Designing a nanobody against a NosL family protein

The target was a NosL family protein from Sutterella: MNFTARLAGVAAALCLSFGTVAADNGTQPITDQDQCHSCDMWITKYPGPKAEIVTKSGHVYKFCSTKCMTCTLLRRGESDKIAGIWVNDMVGNDWEHPDATFIDAKTAWYVQGSSRKATMGKSLASFSTEEAAVAFRKEFGGTLYRWNDLTKEILGCKVPKKPTVPME

The starting nanobody, numbered sequentially along its chain: QVQLQESGGGLVQAGGSLRLSCAASGTLEDFFVMGWYRQAPGKERELVAGINSEGNTPYADSVKSRFTISRDNAKNTVYLQMNSLKPEDTAVYYCAAREWLTPVYKYWGQGTQVTVSS

Modelled complex:
């Protein structure tokens, strides 16, 4: 009874949900309330590229720098829990306040030891293209690497301090 | 199961010092991050200081230069040296520990009261 053919265009209306949505890779924006998973430092207080680990359970762990995350991974290994390892893409990005653009850490080009500083001093810059990494190195110095080239020695990863009485 | 036990709290006059200790027991081999939190009456629990296995030691702005965190890995013990204490440092102090790739501090001590009189 009483069908009007006027309702053909109603089928696609509910895809406008605006809840908090993680990026397709499972990464999340870093906010002023986020602390580095490796060191508890407040992430947004420091410049330079950030990093995230997304686990198979969907938890997101955020890091104050690519170097901090990578040094920790080199020390502890890659756990079976990890679904993805992500670094800021610094192509066209703001060094002082990076946006939420993350790329697969294993595919990125890196520049270590440039004049650009990040959390804890010397930076490990990350880029989605070799061309951008080469341009960055030309302007700021440093050495170009791929993920599999990175070692604790190249990055200058801190050795844990021996237990001591606090200095007065 | 991991157990954290705080000690060293008490009553002290403003300007004085206290040293808190947190001993970990159980299956603790290498806690990734340990730290101190405090909760004053009517306030939310807040981070005071942390220490990780790599030697990084973040501090809350309100305690920088007055408090020092340190760790004795052989004893699985973390210390908080609190100098130049102020009445606003009055709180229950909790030791906490977090493992690698664990979303929150999973292990907490029972707390130790610190009271700073004016």
């Amino acid at each position: 009874m009483n069908f009007t053919a006027r309702l053909a265009g109603v089928a696609a209306a509910l895809c406008l949900s605006f809840g908090t949505v993680a990026a397709d890779n499972g990464t999340q924006p870093i906010t002023d309330q986020d602390q580095c998973h490796s060191c508890d430092m407040w992430i947004t207080k420091y410049p330079g590229p950030k990093a995230e680990i997304v686990t198979k359970s969907g938890h997101v762990y955020k890091f104050c720098s690519t170097k901090c995350m990578t040094c920790t991974l080199l020390r502890r290994g890659e756990s079976d829990k990890i679904a993805g390892i992500w670094v800021n893409d610094m192509v066209g990005n703001d060094w002082e306040h990076p946006d939420a653009t993350f790329i697969d850490a294993k595919t990125a080009w890196y520049v270590q030891g440039s004049s650009r500083k990040a959390t804890m001093g010397k930076s490990l810059a990350s880029f989605s293209t070799e061309e951008a990494a080469v341009a960055f190195r030309k302007e700021f110095g440093g050495t170009l690497y791929r993920w599999n080239d990175l070692t604790k020695e190249i990055l200058g990863c801190k050795v844990p301090k021996k237990p001591t009485v606090p200095m007065e | 199961q991991v157990q954290l036990q705080e000690s060293g709290g008490g009553l002290v006059q403003a300007g004085g010092s206290l040293r808190l200790s947190c001993a970990a027991s159980g299956t603790l081999e290498d806690f990734f991050v340990m730290g101190w939190y405090r909760q004053a009456p009517g306030k939310e629990r807040e981070l005071v200081a942390g220490i990780n296995s790599e030697g990084n030691t973040p501090y809350a702005d309100s305690v920088k230069s007055r408090f020092t965190i340190s760790r004795d890995n052989a004893k699985n013990t973390v210390y908080l040296q609190m100098n130049s204490l102020k009445p606003e440092d009055t709180a229950v102090y909790y030791c906490a520990a977090r493992e690698w790739l664990t979303p929150v501090y999973k292990y907490w001590g029972q707390g130790t009261q610190v009271t700073v009189s004016s």

Nothing here rests on a binding measurement, and every structure and effect is a prediction.

1. The first candidate combined the swaps S53D in CDR2 and W100F in CDR3. Binder Ser53 had hydrogen-bonded to target Arg76, while Trp100 had rested against target His37, Ile53, Phe63, Thr72 and Arg76. The predicted grip was greatly tightened, and this design became the incumbent, the one on which further swaps were made. In a shifted pose, Asp53 formed salt bridges with target Arg75 and Arg76, and Phe100 retained the contacts with His37, Thr72 and Arg76. Binder Glu54 also reached target Lys158. An acid plausibly suited the neighbouring arginines, and the smaller ring may have eased the repositioning, but neither swap could be credited alone.

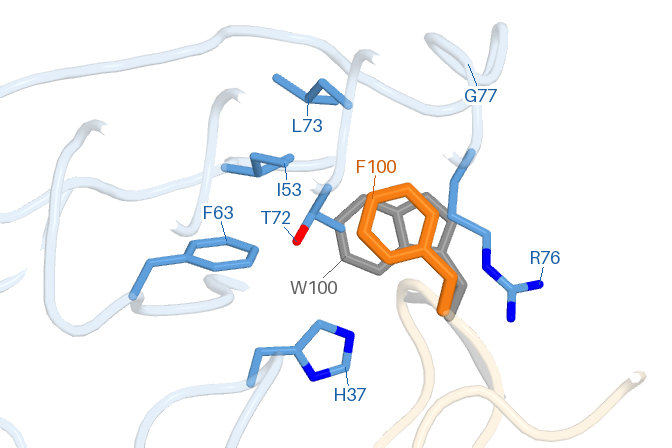
W100F is shown with the old side chain gray, the new one orange, and target residues including His37, Thr72 and Arg76 blue. Dashes in these pictures mark polar contacts in a single prediction; a bond that most other predictions lack is treated as absent in the text.

2. This candidate paired P58N in CDR2 with T102S in CDR3. Binder Pro58 had only grazed target Cys39, Asp40 and Met41, as Thr102 had target His37 and Tyr61. After the swaps, the binder showed a predicted loss in affinity relative to the incumbent. Asn58 hydrogen-bonded to the backbone of target Asp40, and Ser102 stayed peripheral. Binder Leu101, however, lost its backbone hydrogen bond to target His37 and its packing against target Ile53, which may have outweighed the contacts gained.

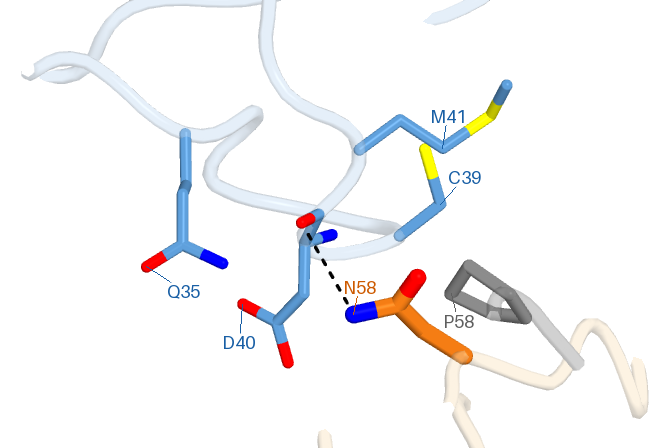
P58N is shown beside target Gln35, Cys39, Asp40 and Met41.

3. P58T came together with R98F in CDR3. Whereas binder Pro58 had made only light contact, Arg98 had hydrogen-bonded to the backbone of target Cys36 and His37, leaned on His37 and formed a salt bridge with Asp40. The swaps rendered the modelled binder far less potent at binding than the incumbent. No reliable pose emerged. Phenylalanine cannot supply arginine's charge or side-chain hydrogen bonds, a likely cost, although Thr58 may have contributed.

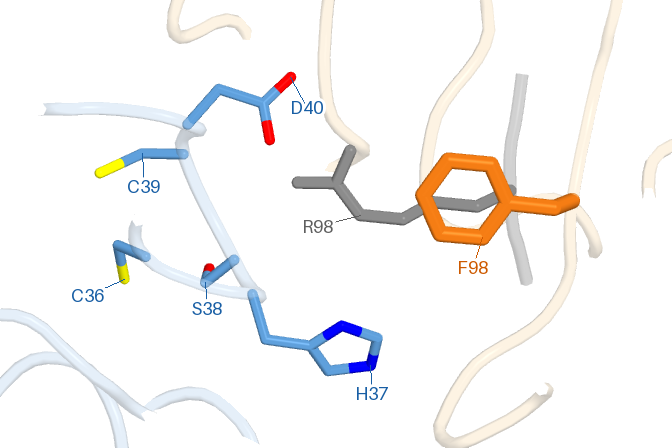
R98F is shown with the target stretch from Cys36 to Asp40.

4. The swap F32I replaced a CDR1 ring that had lain against target His37, Ser38, Thr72 and Arg76. Predicted binding was about on par with the incumbent, which was retained. Ile32 kept only the Ser38 and Thr72 contacts, but new hydrogen bonds joined the backbone of binder Glu29 to target Arg76, and binder Tyr37 to target Asp40. These may have offset the reduced packing.

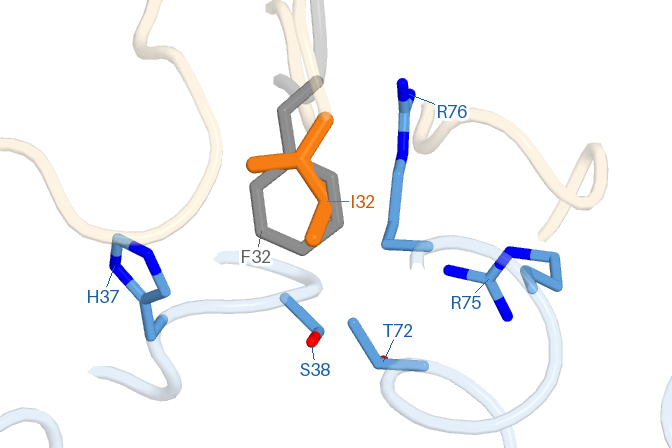
F32I is shown among target His37, Ser38, Thr72, Arg75 and Arg76.

5. The binder was altered by V33N, at a CDR1 valine that had nestled against target Ser38. Its computed grip was thereby loosened. Asn33 hydrogen-bonded to the backbone of that serine, while binder Arg98 lost its bond to the backbone of target Cys36. A polar amide must shed water to enter an interface, and the new bond probably did not repay that cost and the disturbance nearby.

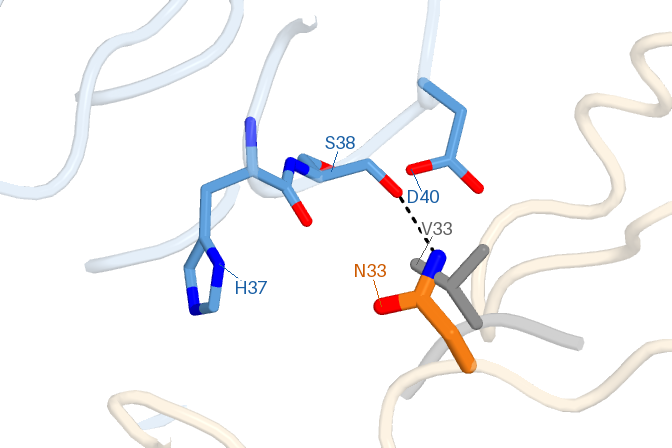
V33N is shown next to target His37, Ser38 and Asp40.

6. E54D shortened an acidic side chain in CDR2. Binder Glu54 had lain along target Arg75 and Lys158, with a salt bridge to the former and a hydrogen bond to the backbone of the latter. After the swap, predicted affinity fell below the incumbent's. The pose shifted, Asp54 scarcely reached those partners, and binder Asn52 lost its bond to the backbone of target Ser38. A salt bridge appeared between binder Arg19 and target Glu168, apparently without compensating. Position 54 seemed to need reach as well as charge.

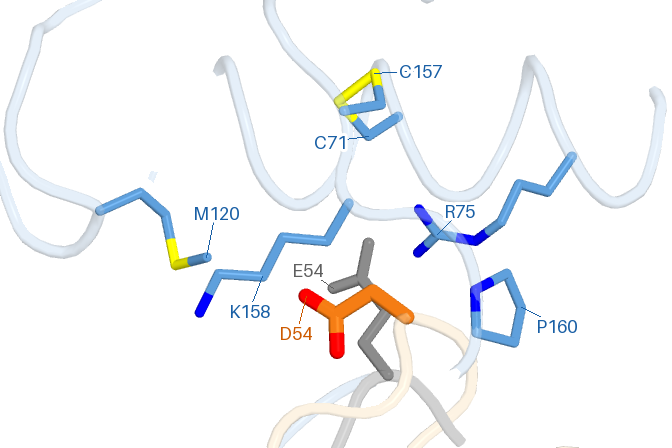
E54D is shown with target residues including Arg75, Lys158 and Pro160.

7. This candidate combined V33L with D53S, a return to the starting serine. Binder Val33 had contacted target Ser38, and Asp53 had paired with target Arg75 and Arg76. The swaps left the binder far less potent than the incumbent in predicted binding, and it could not be placed with confidence. Losing the salt bridges was a plausible cause, but the larger leucine might also have crowded the target loop around Ser38.

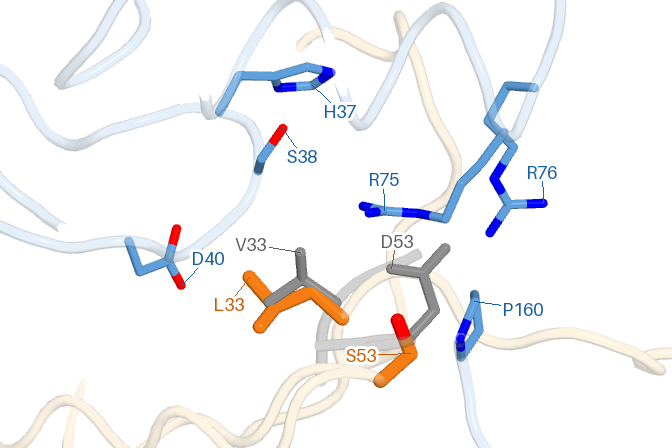
D53S and V33L are shown with target residues including Ser38, Asp40, Arg75 and Arg76.

8. R98K exchanged one basic residue for another, where binder Arg98 had engaged target Cys36, His37 and Asp40. The variant was expected to bind more weakly than the incumbent. Lys98 preserved the salt bridge to Asp40 and the contacts with His37, but lacked the hydrogen bond to the Cys36 backbone. Arginine's broad guanidinium group can donate hydrogen bonds in several directions, which probably fitted this loop better than lysine's compact amine.

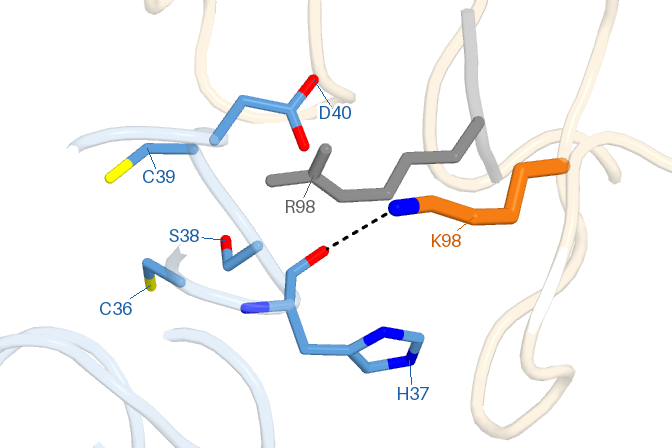
R98K is shown against target Cys36, His37, Ser38, Cys39 and Asp40.

9. The binder was altered by D30G in CDR1 and E54K in CDR2. Its Asp30 had merely brushed target Arg76, whereas Glu54 had held target Arg75 and Lys158. The predicted grip was greatly loosened, and no trustworthy pose remained. Lys54 would have faced positive target residues, making repulsion a likely factor. Gly30 also removed an acid and may have made its loop more flexible, so the causes could not be separated.

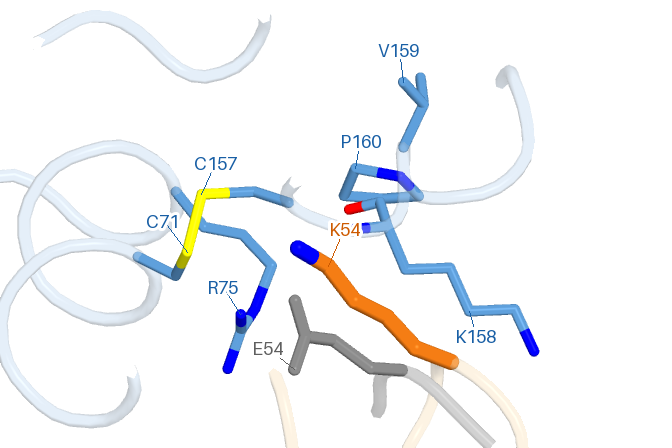
E54K, laid onto the earlier design's pose, is shown near target Arg75, Lys158 and Pro160.

10. P58N was next made alone, at the binder proline that had skimmed target Cys39, Asp40 and Met41. The candidate showed a computed loss in affinity relative to the incumbent. Asn58 made only faint contact with target Cys39 and Asp40, this time without a hydrogen bond. Despite some gains elsewhere, binder Val33 came away from target Ser38, and Arg98 from the target Cys36 backbone. Proline's rigidity may have helped hold the binder against this loop.

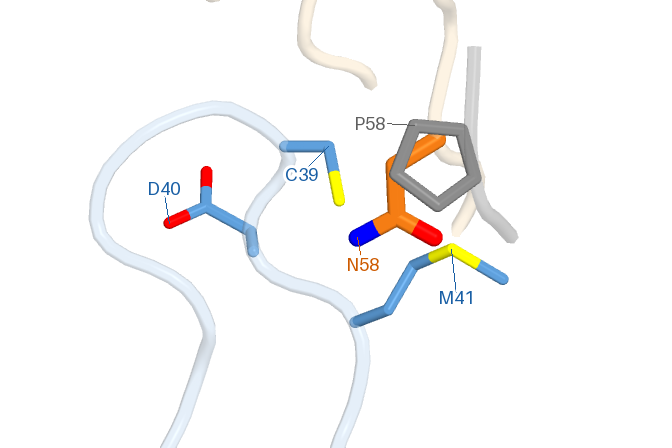
P58N is shown alongside target Cys39, Asp40 and Met41.

11. T102S, also made alone, removed a methyl group from a binder residue at the fringe of target His37 and Tyr61. The swap rendered the modelled binder less potent at binding than the incumbent. Ser102 remained just as marginal, and the only other change was an added hydrogen bond from binder Arg98 to target His37. The contacts did not explain the loss.

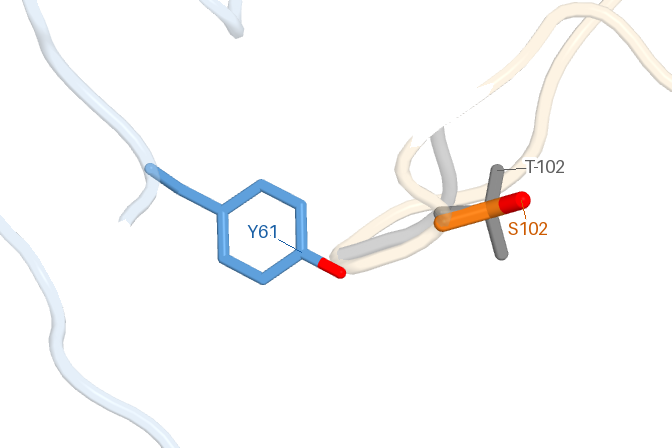
T102S is shown with target Tyr61.

12. This candidate joined E54D to T102S. Binder Glu54 had engaged target Arg75 and Lys158, and Thr102 had lightly met target His37 and Tyr61. Weaker binding than the incumbent's was predicted, as for each swap separately. The pose shifted, and Asp54 touched target Lys158 but made no salt bridge with Arg75, while Ser102 stayed at the margin. The shorter acid again seemed unable to do glutamate's job.

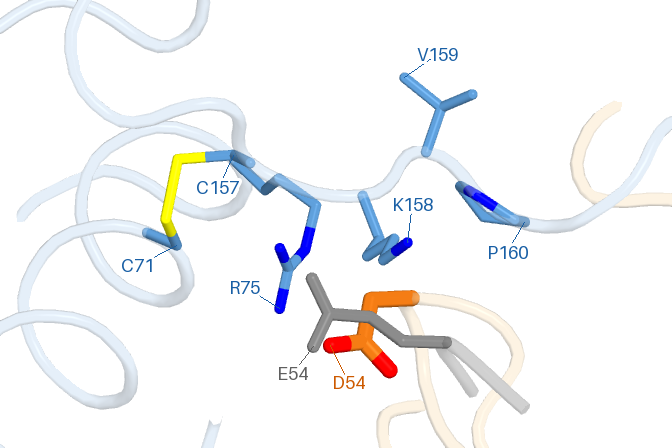
E54D is shown with target residues including Cys71, Arg75 and Lys158.

13. The binder was altered by E54K and F100L. Its Glu54 had formed the salt bridge to target Arg75, and Phe100 had sat against target His37, Thr72 and Arg76. The computed grip became far looser than the incumbent's, with no dependable pose to inspect. Charge reversal was again a likely cause. Exchanging a flat ring for leucine may have cost packing too, but this candidate could not establish that.

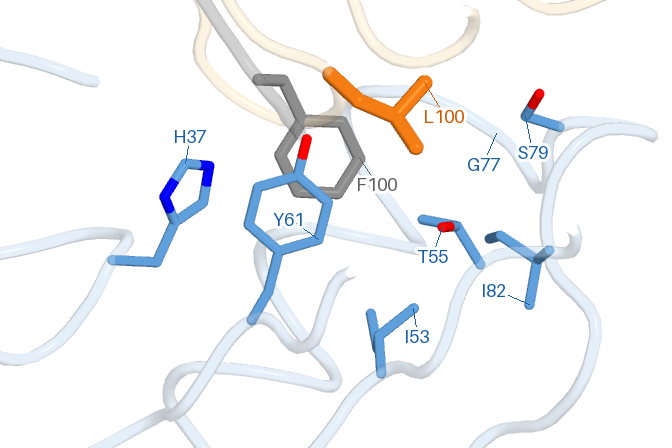
F100L is shown with target residues including His37, Ile53, Tyr61 and Ile82.

14. G55D added an acid in CDR2, where binder Gly55 had hardly met target Lys158. After the swap, predicted affinity was roughly at parity with the incumbent, and the change was not carried forward. Asp55 formed a salt bridge with target Lys161. Such pairs often yield little when water competes for them, and any benefit may have been offset by losing glycine's backbone freedom.

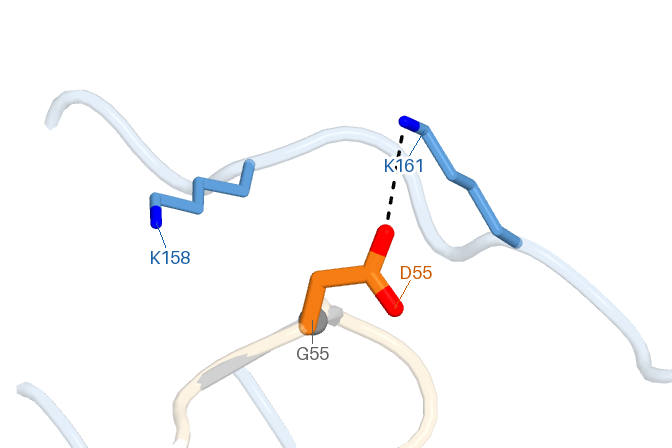
G55D is shown near target Lys158 and Lys161.

15. N56I replaced a polar CDR2 residue that had made only glancing contact with target Met120. The swap rendered the binder more potent in predicted binding, and this candidate became the incumbent. Ile56 packed against target Cys39 and Met120, while binder Asn52 and Pro58 settled against target Cys39 and Met41, respectively. These sulfur-containing side chains offered a largely nonpolar patch, which probably suited isoleucine better than an amide.

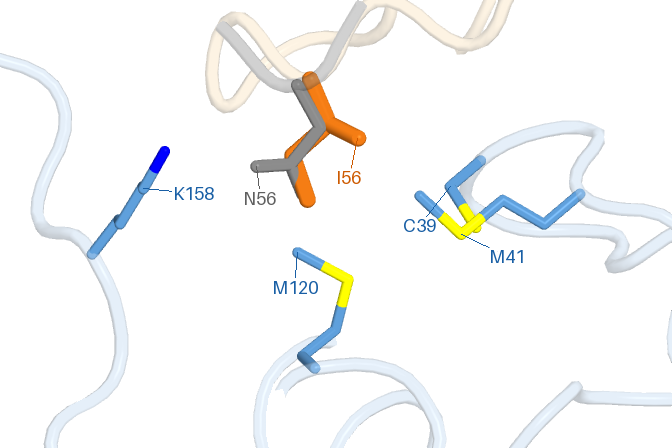
N56I is shown among target Cys39, Met41, Met120 and Lys158.

16. Y59H changed a CDR2 tyrosine that had just reached target Trp42. The variant was predicted to bind more weakly than the new incumbent. His59 had no persistent target contact. Although some contacts formed elsewhere, binder Val33, Leu47 and Asn52 lost their packing against target Ser38, Asp40 and Cys39, respectively. The tyrosine may therefore have supported the binding surface indirectly.

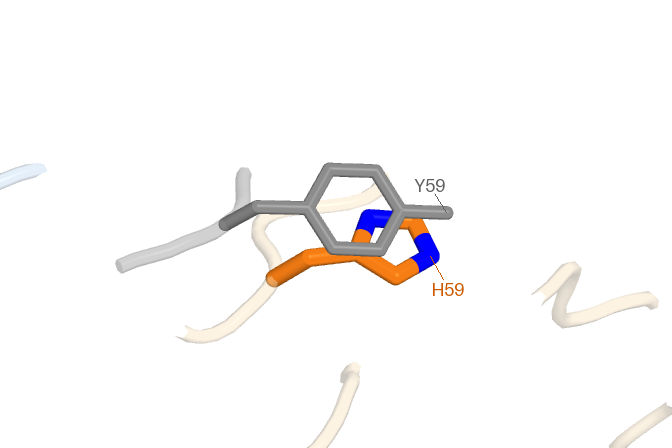
Y59H is shown with no target residue close enough to be drawn.

17. The binder was altered by E54R alone, where Glu54 had rested against target Lys158 and formed a salt bridge with target Arg75. Its predicted grip was thereby greatly loosened, and no convincing pose was found. This candidate isolated the charge reversal, which presumably replaced attraction with repulsion. That reading also fitted the large losses in the Lys54 candidates and the milder ones with Asp54.

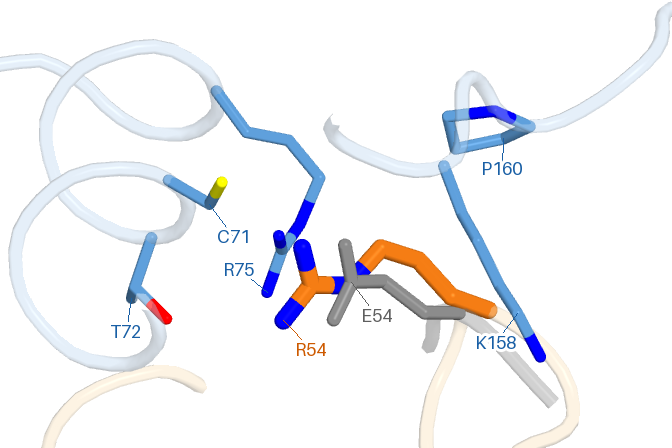
E54R, laid onto the earlier design's pose, is shown near target Thr72, Arg75 and Lys158.

The best design carried S53D, N56I and W100F and was predicted to bind far better than the start, with moderate confidence in its modelled interface: QVQLQESGGGLVQAGGSLRLSCAASGTLEDFFVMGWYRQAPGKERELVAGINDEGITPYADSVKSRFTISRDNAKNTVYLQMNSLKPEDTAVYYCAAREFLTPVYKYWGQGTQVTVSS

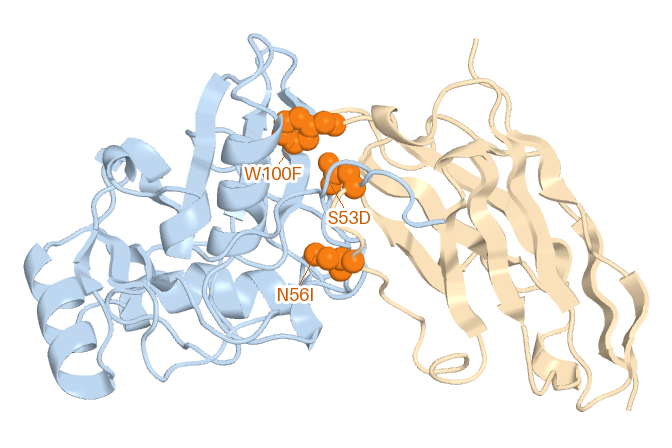
The whole final complex is shown with the target pale blue, the binder pale orange, and the side chains that differ from the start as orange spheres.

Against the target's basic patch of Arg75, Arg76 and Lys158, the predictions favored acids in CDR2. The evidence was clearest at binder position 54, where glutamate's charge and length both appeared to matter. Aspartate at 53 fitted the same picture, although it was never tested alone, while a further acid at 55 brought no clear benefit.

Along the target loop from Cys36 to Met41, they favored arginine at binder position 98, bonding to the backbone and to Asp40, a small nonpolar valine at 33, and a hydrophobic isoleucine at 56 that also reached target Met120. Binder Phe32 and Phe100 covered target His37, Thr72 and Arg76, with isoleucine tolerated at 32 and the separate contribution of Phe100 unresolved. Binder Leu101, never varied, added backbone hydrogen bonds and packing against target Ile53, Tyr61 and Ile82.

Above all, the predictions argued against a positive charge at binder position 54. They also disfavored shortening that acid, replacing Arg98 even with lysine, and putting asparagine at 33. Finally, they favored keeping binder Pro58, Tyr59 and Thr102, where the swaps tried weakened modelled binding even though the original residues had made little direct contact.